Engineer: The target is the S4 domain-containing protein YaaA from Bacilli: MADTVKINSEYVTLGQFLQMVDVVSTGGMAKAFLSEHPIYINGEQDNRRGRKLRNGDIVLIPGKGKLKIEQD

The starting nanobody is: EVQLLESGGGEVQPGGSLRLSCAASGFTISEKKMSWYRQAPGKQREWVSTIFIDGSTNYAESVKGRFTISRDNAKNTLYLQMSSLRAEDTAVYYCAKTRLGPGPDGVWWLLPDYWGQGTLVTVKP

Here is the predicted structure of the unmutated complex.
């Protein structure tokens, strides 16, 4: 079962999300991580730093697992 | 040792502007997700805005277009520029250092680790 991460806004970008869940500690590290690791959103690979993640999206991050996004 | 000191609150007419400041010590604000929250008397706290480590920002819908979060990393200070102020913006505003943590419902949220004392903003009728 995927862990759930709540967001306060309509969306967060993938780059912001990686910072939220402590996969990366800087914006530069987000770019490097995305260039080196496949990210899957709802089963399809999408590594765009600006990809908007919304309520109901499931993000698979290598080394972190599946995380489900819910809007508060 | 972590301290957050808000300032810049006061009374303002509707449509007016204020700039809130939050001086941080005990940590480097550019390395943390920093947020503003507000609380009107008798109400629950309400998220206002977050600035992420990379400098990107998010806002609550009620303030989008009117408020701007920013930081000065050299001064280790967080700001909230408020404009087009309305009576419903009256609240104590809190600066917060945030991290991912479990919320009251058991799911993960960005939650405040530390709050400042708050600074009161009153928008006159």
């Amino acid at each position: 079962m995927a862990d759930t991460v709540k967001i306060n806004s309509e969306y967060v970008t993938l780059g912001q999300f990686l910072q939220m869940v402590d996969v990366v500690s800087t914006g530069g590290m987000a770019k490097a991580f995305l260039s080196e690791h496949p990210i899957y959103i709802n089963g399809e690979q999408d590594n765009r730093r600006g990809r908007k993640l919304r309520n109901g999206d499931i993000v698979l991050i290598p080394g972190k697992g599946k995380l489900k996004i819910e809007q508060d | 040792e972590v301290q957050l000191l808000e300032s810049g609150g006061g009374e303002v007419q509707p449509g007016g502007s204020l700039r809130l400041s939050c001086a941080a010590s005990g940590f480097t604000i550019s390395e943390k997700k920093m947020s503003w929250y507000r609380q009107a008397p008798g109400k629950q706290r309400e998220w206002v805005s977050t600035i992420f480590i990379d400098g990107s920002t998010n806002y609550a819908e009620s303030v989008k277009g009117r408020f701007t979060i920013s930081r000065d990393n050299a001064k280790n200070t967080l700001y909230l520029q408020m404009s087009s102020l309305r009576a419903e913006d009256t609240a104590v505003y809190y600066c917060a250092k945030t991290r991912l943590g479990p919320g009251p419902d058991g799911v993960w949220w960005l939650l405040p680790d530390y709050w400042g004392q708050g600074t009161l903003v009153t928008v006159k009728p």

How does it sit?

Analyst: Every structure and binding effect here is a prediction, with no measurement behind it. Numbering is sequential along each chain, with no antibody scheme. The binder's CDR2 lies against target helix residues Gln16, Gln19 and Met20, while its CDR1 Lys33 reaches target Asp22. CDR3 pairs backbone to backbone with the target strand at Thr4 and Lys6.

Engineer: The first step swaps two binder residues, p.Asp54Lys and p.Trp109Tyr. Asp54 in CDR2 hydrogen-bonds to target Gln19 and forms a salt bridge with target Arg49. Trp109 in CDR3 rests against target Lys6 and Asp72.

Analyst: The pair is predicted to be harmful, so the start remains the parent, the design we build on. No reliable pose emerges, though lysine might repel target Arg49.

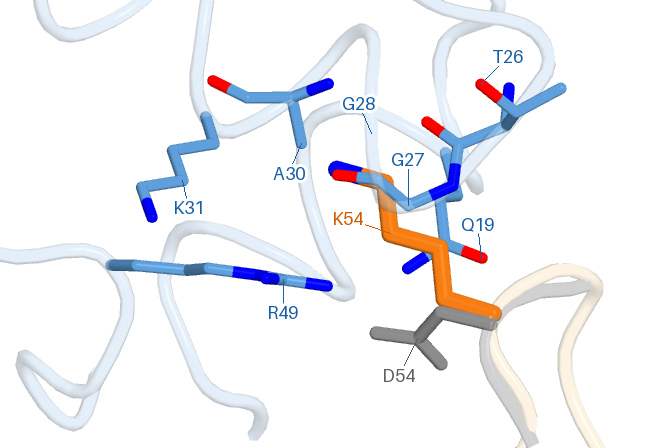
The p.Asp54Lys swap laid onto the parent's pose, with the old side chain gray, the new one orange, and target residues including Gln19 and Arg49 blue. These views use one predicted model apiece and draw its polar contacts as dashes; the text counts only contacts that most of the models share.

Engineer: What about p.Phe52Tyr and p.Asn58Leu in CDR2? Phe52 covers target Gln16, Gln19 and Met20, and Asn58 hydrogen-bonds to target Ser9.

Analyst: This variant is predicted to bind worse. Its placement is uncertain, so contacts cannot explain why.

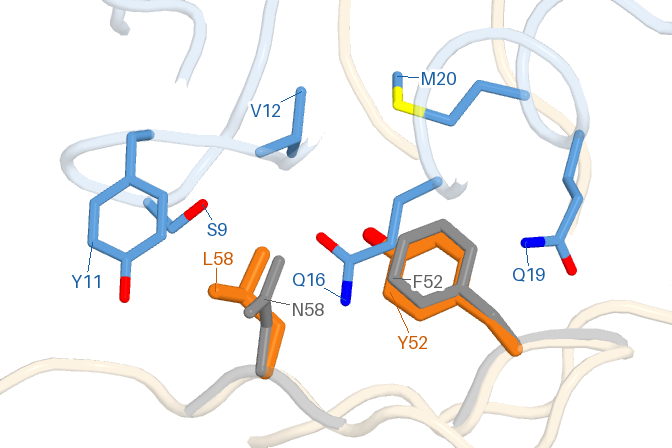
The p.Phe52Tyr and p.Asn58Leu swaps on the parent's pose, near target Ser9 and Gln19.

Engineer: Next are p.Leu100Tyr and p.Trp109Arg in CDR3. Leu100 touches target Val21, and Trp109 meets target Lys6 and Asp72.

Analyst: They are predicted to boost binding greatly, giving a new parent. Tyr100 contacts target Met20, and Arg109 forms a salt bridge with target Asp72, despite the positive target Lys6 nearby. These gains may outweigh the salt bridges lost by binder Lys33 and Asp105, but neither swap earns credit alone.

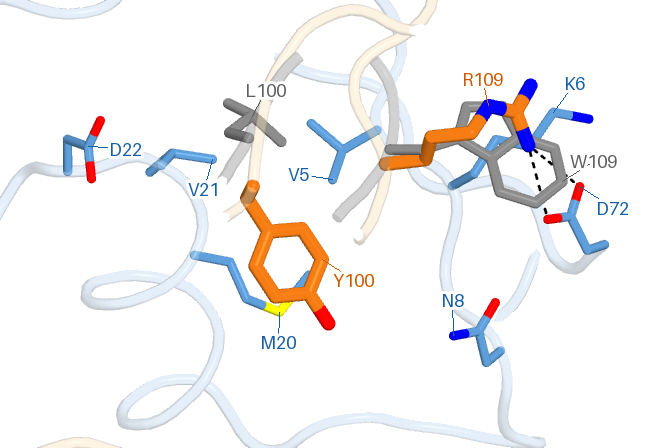
The p.Trp109Arg and p.Leu100Tyr swaps with target Lys6, Met20 and Asp72.

Engineer: And p.Thr57Ala? This CDR2 threonine only grazes target Gln16.

Analyst: The predicted effect is positive, and the swap is kept. Alanine grazes the same residue, so the contacts leave the gain unexplained.

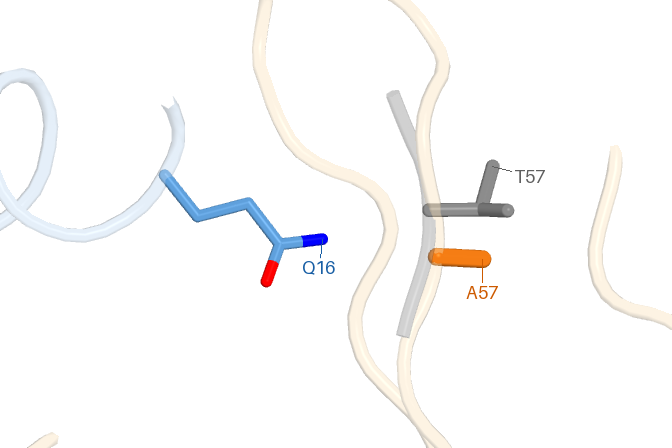
The p.Thr57Ala swap beside target Gln16.

Engineer: Now CDR3 takes p.Tyr100Leu, p.Val107Gly and p.Trp108Tyr. Tyr100 touches target Met20, and Val107 target Thr4 and Lys6. Trp108 pairs with that strand, touches target Val5 and hydrogen-bonds to target Met20's backbone.

Analyst: This comes out ahead in the prediction and becomes the parent. Leu100 returns to target Val21, Gly107 just brushes target Thr4, and Tyr108 keeps the strand pairing. Binder Lys33 and Asp105 regain salt bridges to target Asp22 and Lys6, perhaps compensating for lost packing.

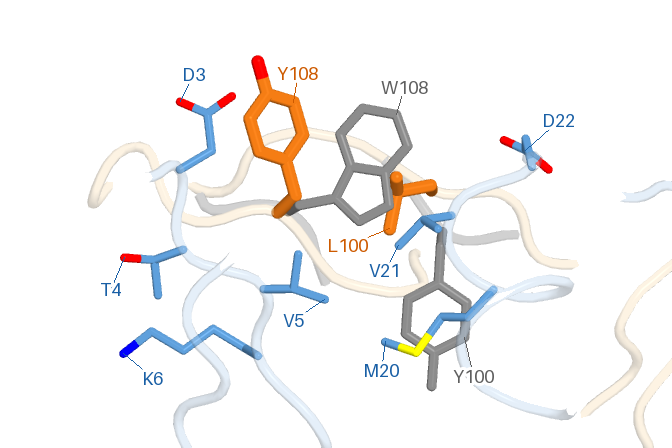
The p.Trp108Tyr and p.Tyr100Leu swaps with target Thr4, Lys6 and Val21.

Engineer: How about p.Asp54Tyr, p.Ser56Asn and p.Tyr108Arg? In CDR2, Asp54 and Ser56 hydrogen-bond to target Gln19 and Gln16 respectively. Tyr108 pairs with the target strand.

Analyst: They are predicted to diminish binding sharply. With no dependable pose, disruption of those hydrogen bonds is only a guess.

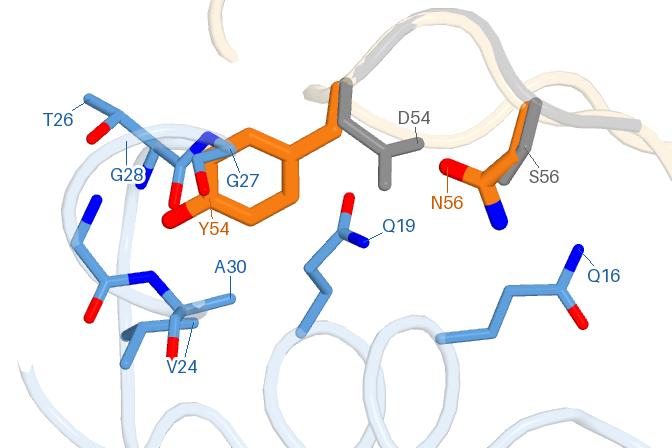
The p.Asp54Tyr and p.Ser56Asn swaps on the parent's pose, near target Gln16 and Gln19.

Engineer: What does p.Leu100Ile do alone? The leucine sits against target Val21.

Analyst: It is predicted to bind far worse. Isoleucine contacts target Met20 instead. It branches closer to the backbone than leucine or tyrosine, which may suit this loop position poorly.

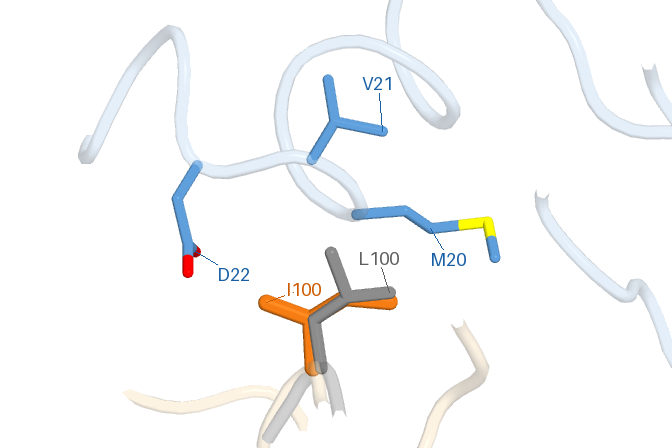
The p.Leu100Ile swap with target Met20 and Val21.

Engineer: The next step combines p.Asp54Leu and p.Gly107Asn. Asp54 hydrogen-bonds to target Gln19, while Gly107 hardly reaches target Thr4.

Analyst: The predicted effect is strongly negative, and the binder cannot be placed reliably. Leucine's side chain cannot hydrogen-bond, and asparagine is less flexible than glycine. Either could matter.

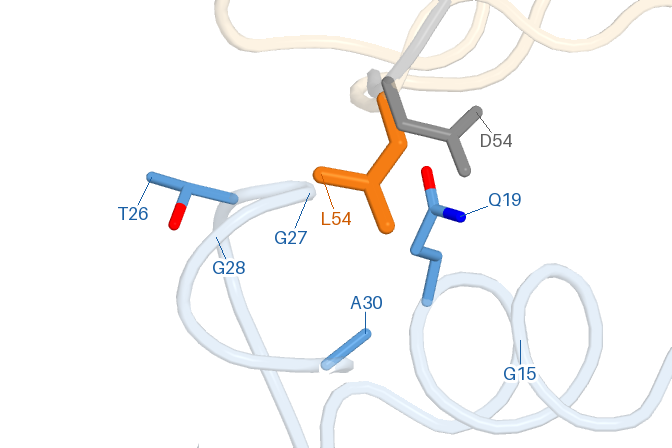
The p.Asp54Leu swap on the parent's pose, near target Gln19 and Gly27.

Engineer: And p.Lys33Met with p.Ile53Thr? Lys33 pairs with target Asp22, and Ile53 in CDR2 leans on target Ser25. Both also hydrogen-bond to target Gln19.

Analyst: That comes out behind in the prediction. Met33 lies against target Gln19 and Met20, and Thr53 adds hydrogen bonds to target Gln19 and Ser25. Losing the salt bridge and binder Asp54's hold on target Gln19 probably costs more.

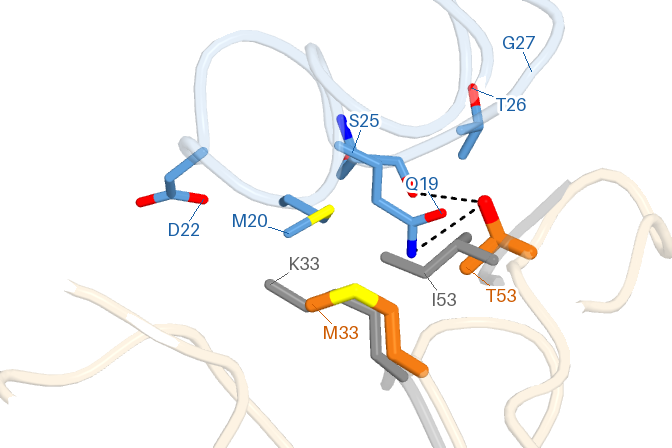
The p.Ile53Thr and p.Lys33Met swaps with target Gln19, Asp22 and Ser25.

Engineer: Suppose p.Ile53Thr comes with p.Lys33Val, starting from the same contacts with target Gln19, Asp22 and Ser25.

Analyst: This is predicted to be very harmful. Thr53 hydrogen-bonds as before, but Val33 makes no lasting contact. Since both steps share the threonine, the comparison suggests that reach matters at binder position 33.

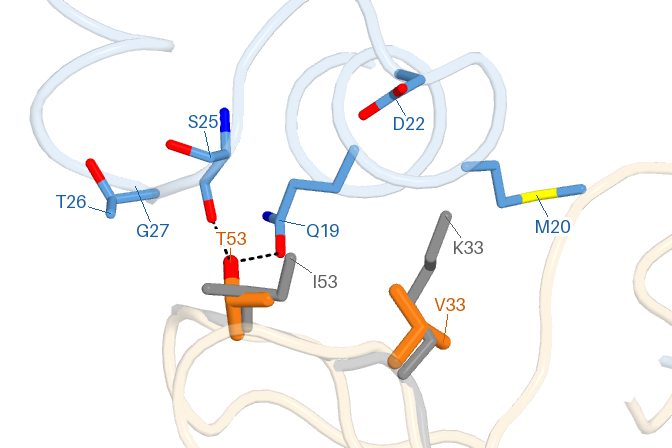
The p.Ile53Thr and p.Lys33Val swaps with target Gln19, Asp22 and Ser25.

Engineer: What about p.Arg109Gln? Arg109 lies against target Lys6 and forms a salt bridge with target Asp72.

Analyst: It is predicted to diminish binding. Glutamine still touches target Lys6 and removes the repulsion there, but loses the salt bridge. The attraction seems to be worth more than the repulsion costs.

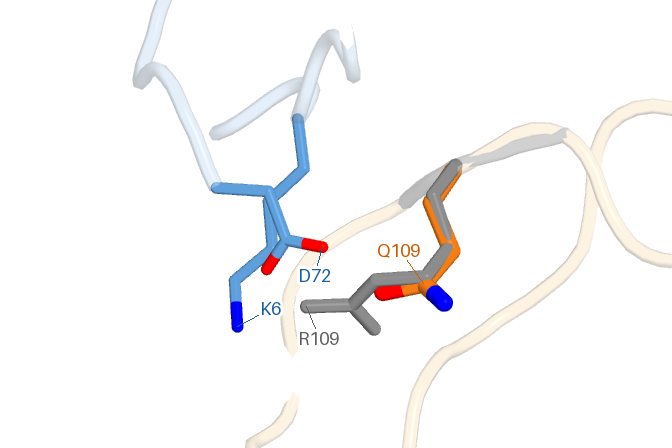
The p.Arg109Gln swap with target Lys6 and Asp72.

Engineer: Consider p.Asn58His, p.Tyr108Asn and p.Leu110Val. Asn58 now touches target Ser9 and hydrogen-bonds to target Gln16. In CDR3, Tyr108 pairs with the target strand and Leu110 meets target Met20.

Analyst: The trio comes out far behind in the prediction. There is no trustworthy pose, and no single swap can be blamed.

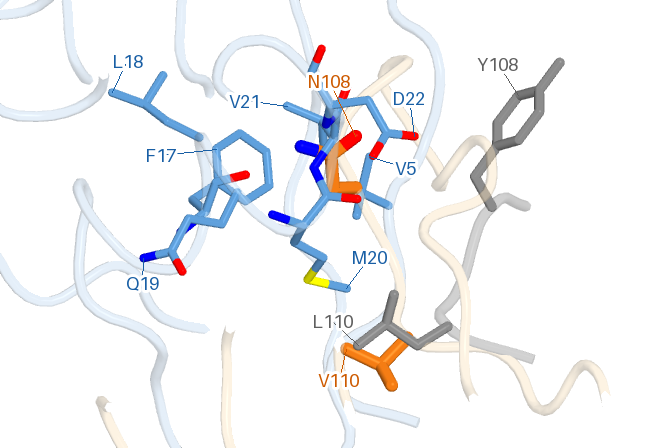
The p.Tyr108Asn and p.Leu110Val swaps on the parent's pose, near target Val5 and Met20.

Engineer: How do p.Ile53Tyr and p.Ser56Tyr fare? Ile53 contacts target Gln19 and Ser25, and Ser56 hydrogen-bonds to target Gln16.

Analyst: The variant is predicted to bind much worse. Tyr53 spreads over target Gln19, Ser25 and Thr26 and hydrogen-bonds to target Asp22, but Tyr56 only skims target Gln16. The added contacts may not repay the bulk and the lost serine bond.

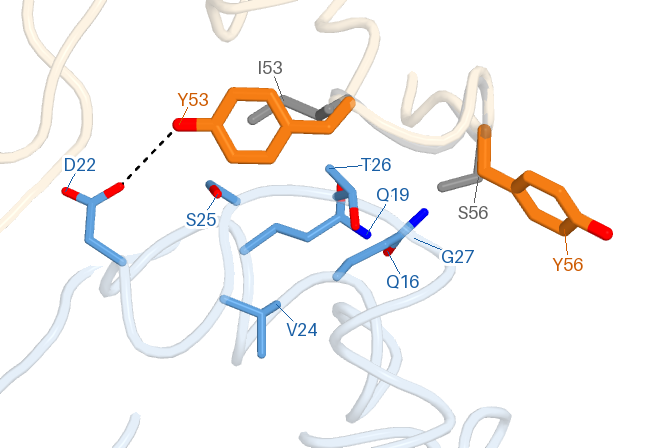
The p.Ile53Tyr and p.Ser56Tyr swaps with target Gln16, Asp22 and Ser25.

Engineer: Then come p.Tyr108Trp and p.Arg109Trp. Tyr108 pairs with the target strand, and Arg109 meets target Lys6 and Asp72.

Analyst: Their predicted effect is strongly negative. Trp108 keeps the pairing and touches target Val5, while Trp109 covers target Lys6 and Asp72 without a salt bridge. Lost charge is a plausible cause, as with glutamine, though Trp108 may contribute.

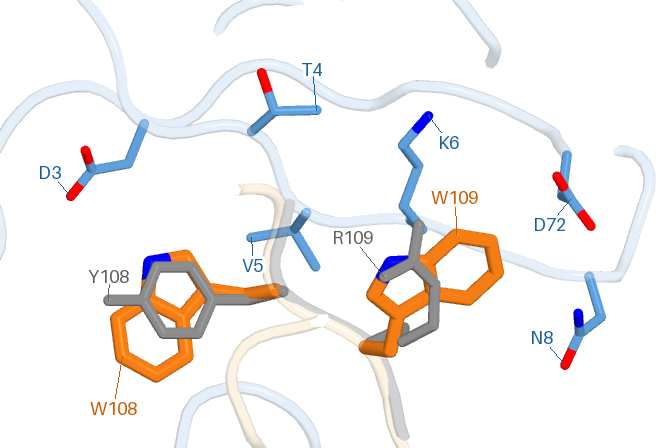
The p.Tyr108Trp and p.Arg109Trp swaps with target Val5, Lys6 and Asp72.

Engineer: And p.Asn58Leu with p.Tyr108Thr? Asn58 contacts target Ser9 and Gln16, and Tyr108's backbone bonds to target Thr4 and Lys6.

Analyst: This step is predicted to be harmful. Leu58 rests on target Val12 and Gln16 without a hydrogen bond, and Thr108 preserves the pairing. Both variants with Leu58 fall behind, hinting at a poor fit, but neither isolates it.

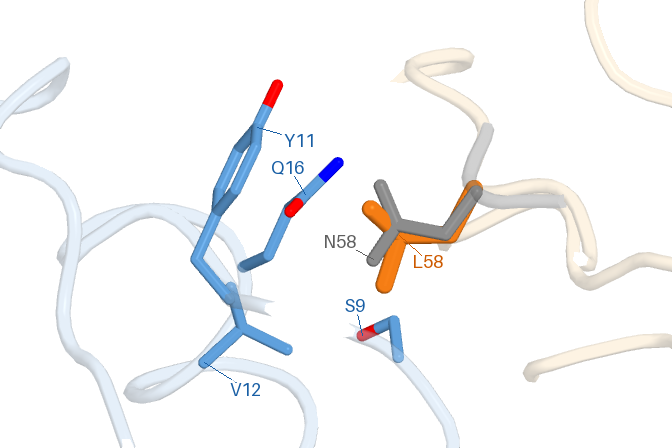
The p.Asn58Leu swap with target Ser9, Val12 and Gln16.

Engineer: What of p.Ile53Phe, p.Asp54Tyr and p.Leu100Met? Ile53 and Asp54 hydrogen-bond to target Gln19, and Leu100 touches target Val21.

Analyst: They are predicted to diminish binding greatly. The pose is unresolved, so crowding by the neighbouring rings is only a possibility.

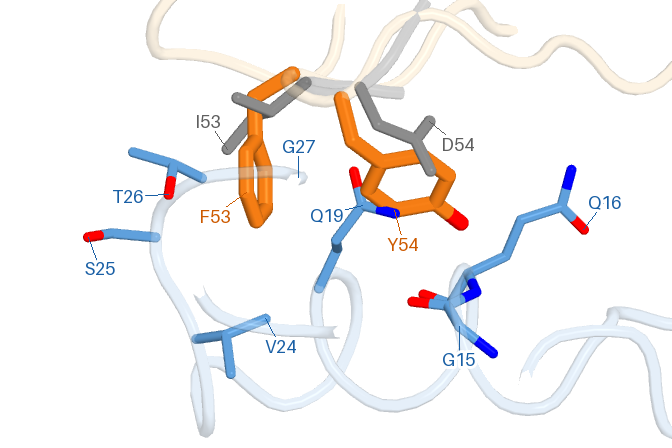
The p.Asp54Tyr and p.Ile53Phe swaps on the parent's pose, near target Gln19 and Ser25.

Engineer: Take p.Phe52Met alone. In this parent, the ring lies against target Gln16 and Gln19.

Analyst: It is predicted to be harmless, with no clear gain, so the parent stays. Methionine contacts target Gln16 and Met20, suggesting that another sizeable nonpolar side chain can serve.

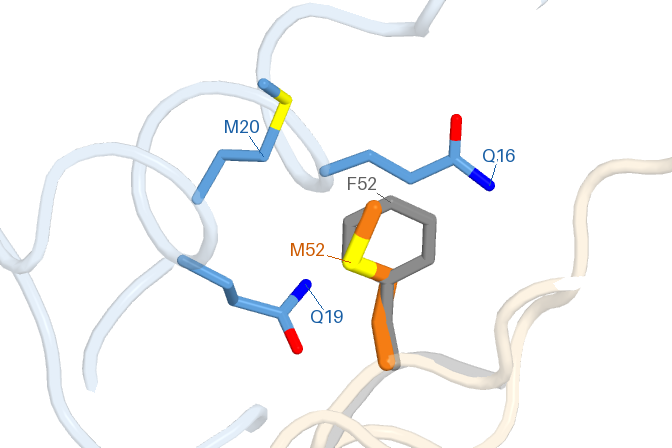
The p.Phe52Met swap with target Gln16, Gln19 and Met20.

Engineer: And p.Phe52Asn, replacing the same ring on target Gln16 and Gln19?

Analyst: That is predicted to bind far worse, and no convincing pose appears. Asparagine is probably too small and polar to cover the helix as phenylalanine and methionine do.

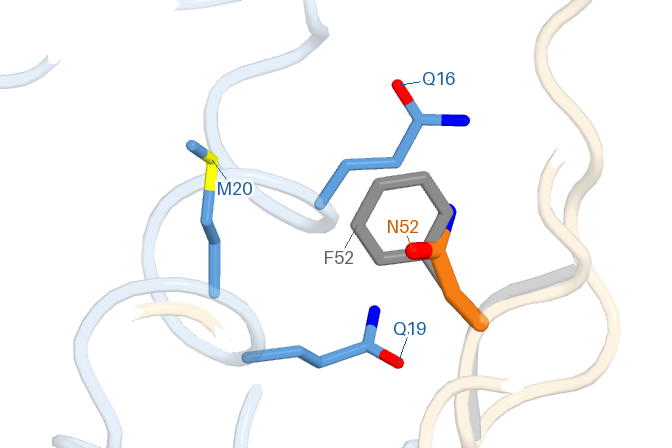
The p.Phe52Asn swap on the parent's pose, near target Gln16, Gln19 and Met20.

Engineer: How about p.Asn58Thr and p.Leu100Tyr? Asn58 touches target Ser9 and hydrogen-bonds to target Gln16, while Leu100 meets target Val21.

Analyst: The pair is predicted to be helpful and is kept. Thr58 retains only the target Ser9 contact, while Tyr100 spans target Val5, Met20 and Val21. Binder Lys33 and Phe52 also regain contact with target Met20. Broader nonpolar coverage may explain the gain, though neither swap is isolated.

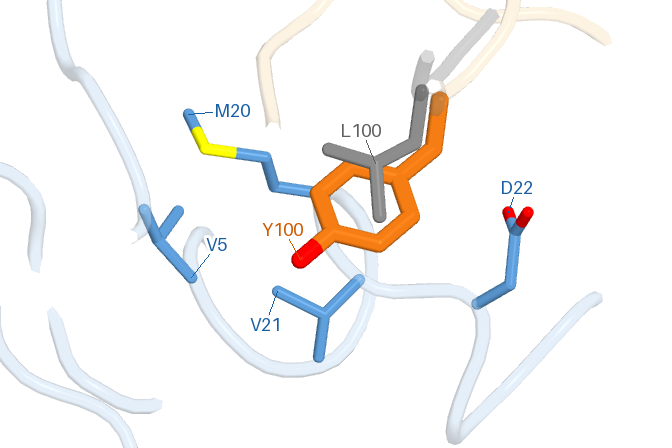
The p.Leu100Tyr swap with target Val5, Met20 and Val21.

Engineer: Which design ranks best overall?

Analyst: That last variant, which is predicted to bind far better than the start. It carries p.Thr57Ala, p.Asn58Thr, p.Leu100Tyr, p.Val107Gly, p.Trp108Tyr and p.Trp109Arg.

Its sequence is: EVQLLESGGGEVQPGGSLRLSCAASGFTISEKKMSWYRQAPGKQREWVSTIFIDGSATYAESVKGRFTISRDNAKNTLYLQMSSLRAEDTAVYYCAKTRYGPGPDGGYRLLPDYWGQGTLVTVKP

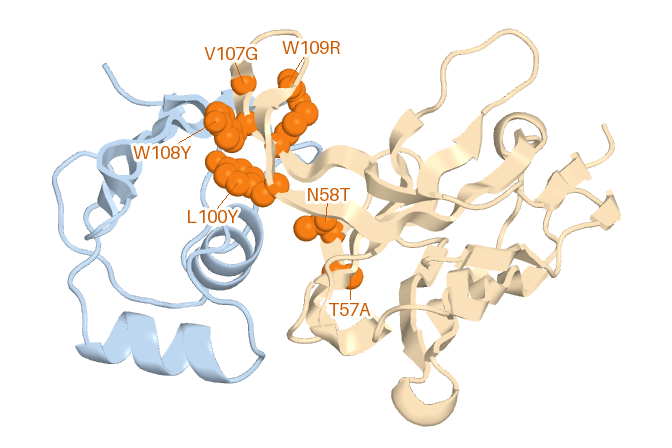
The whole final complex, with the target pale blue, the binder pale orange and side chains that differ from the start as orange spheres.

Engineer: So what does this target want from a binder?

Analyst: Around the target helix, the predictions favor a sizeable nonpolar residue at binder position 52, Asp54 and Ser56 hydrogen-bonding to target Gln19 and Gln16, and a long, positive Lys33 reaching target Asp22. In CDR3, they favor backbone pairing at 108 and leucine or tyrosine at 100, with Tyr100 alongside Thr58 ranking highest. They also favor arginine at 109, although its salt bridge to target Asp72 is absent from the final model.

They disfavor isoleucine at binder position 100, asparagine at 52 and glutamine at 109. Every variant replacing binder Lys33, Ile53, Asp54 or Ser56 also falls behind, though always with several swaps at once. On balance, the predictions favor preserving that hydrogen-bond network while covering the target's nonpolar patch at Val5, Met20 and Val21.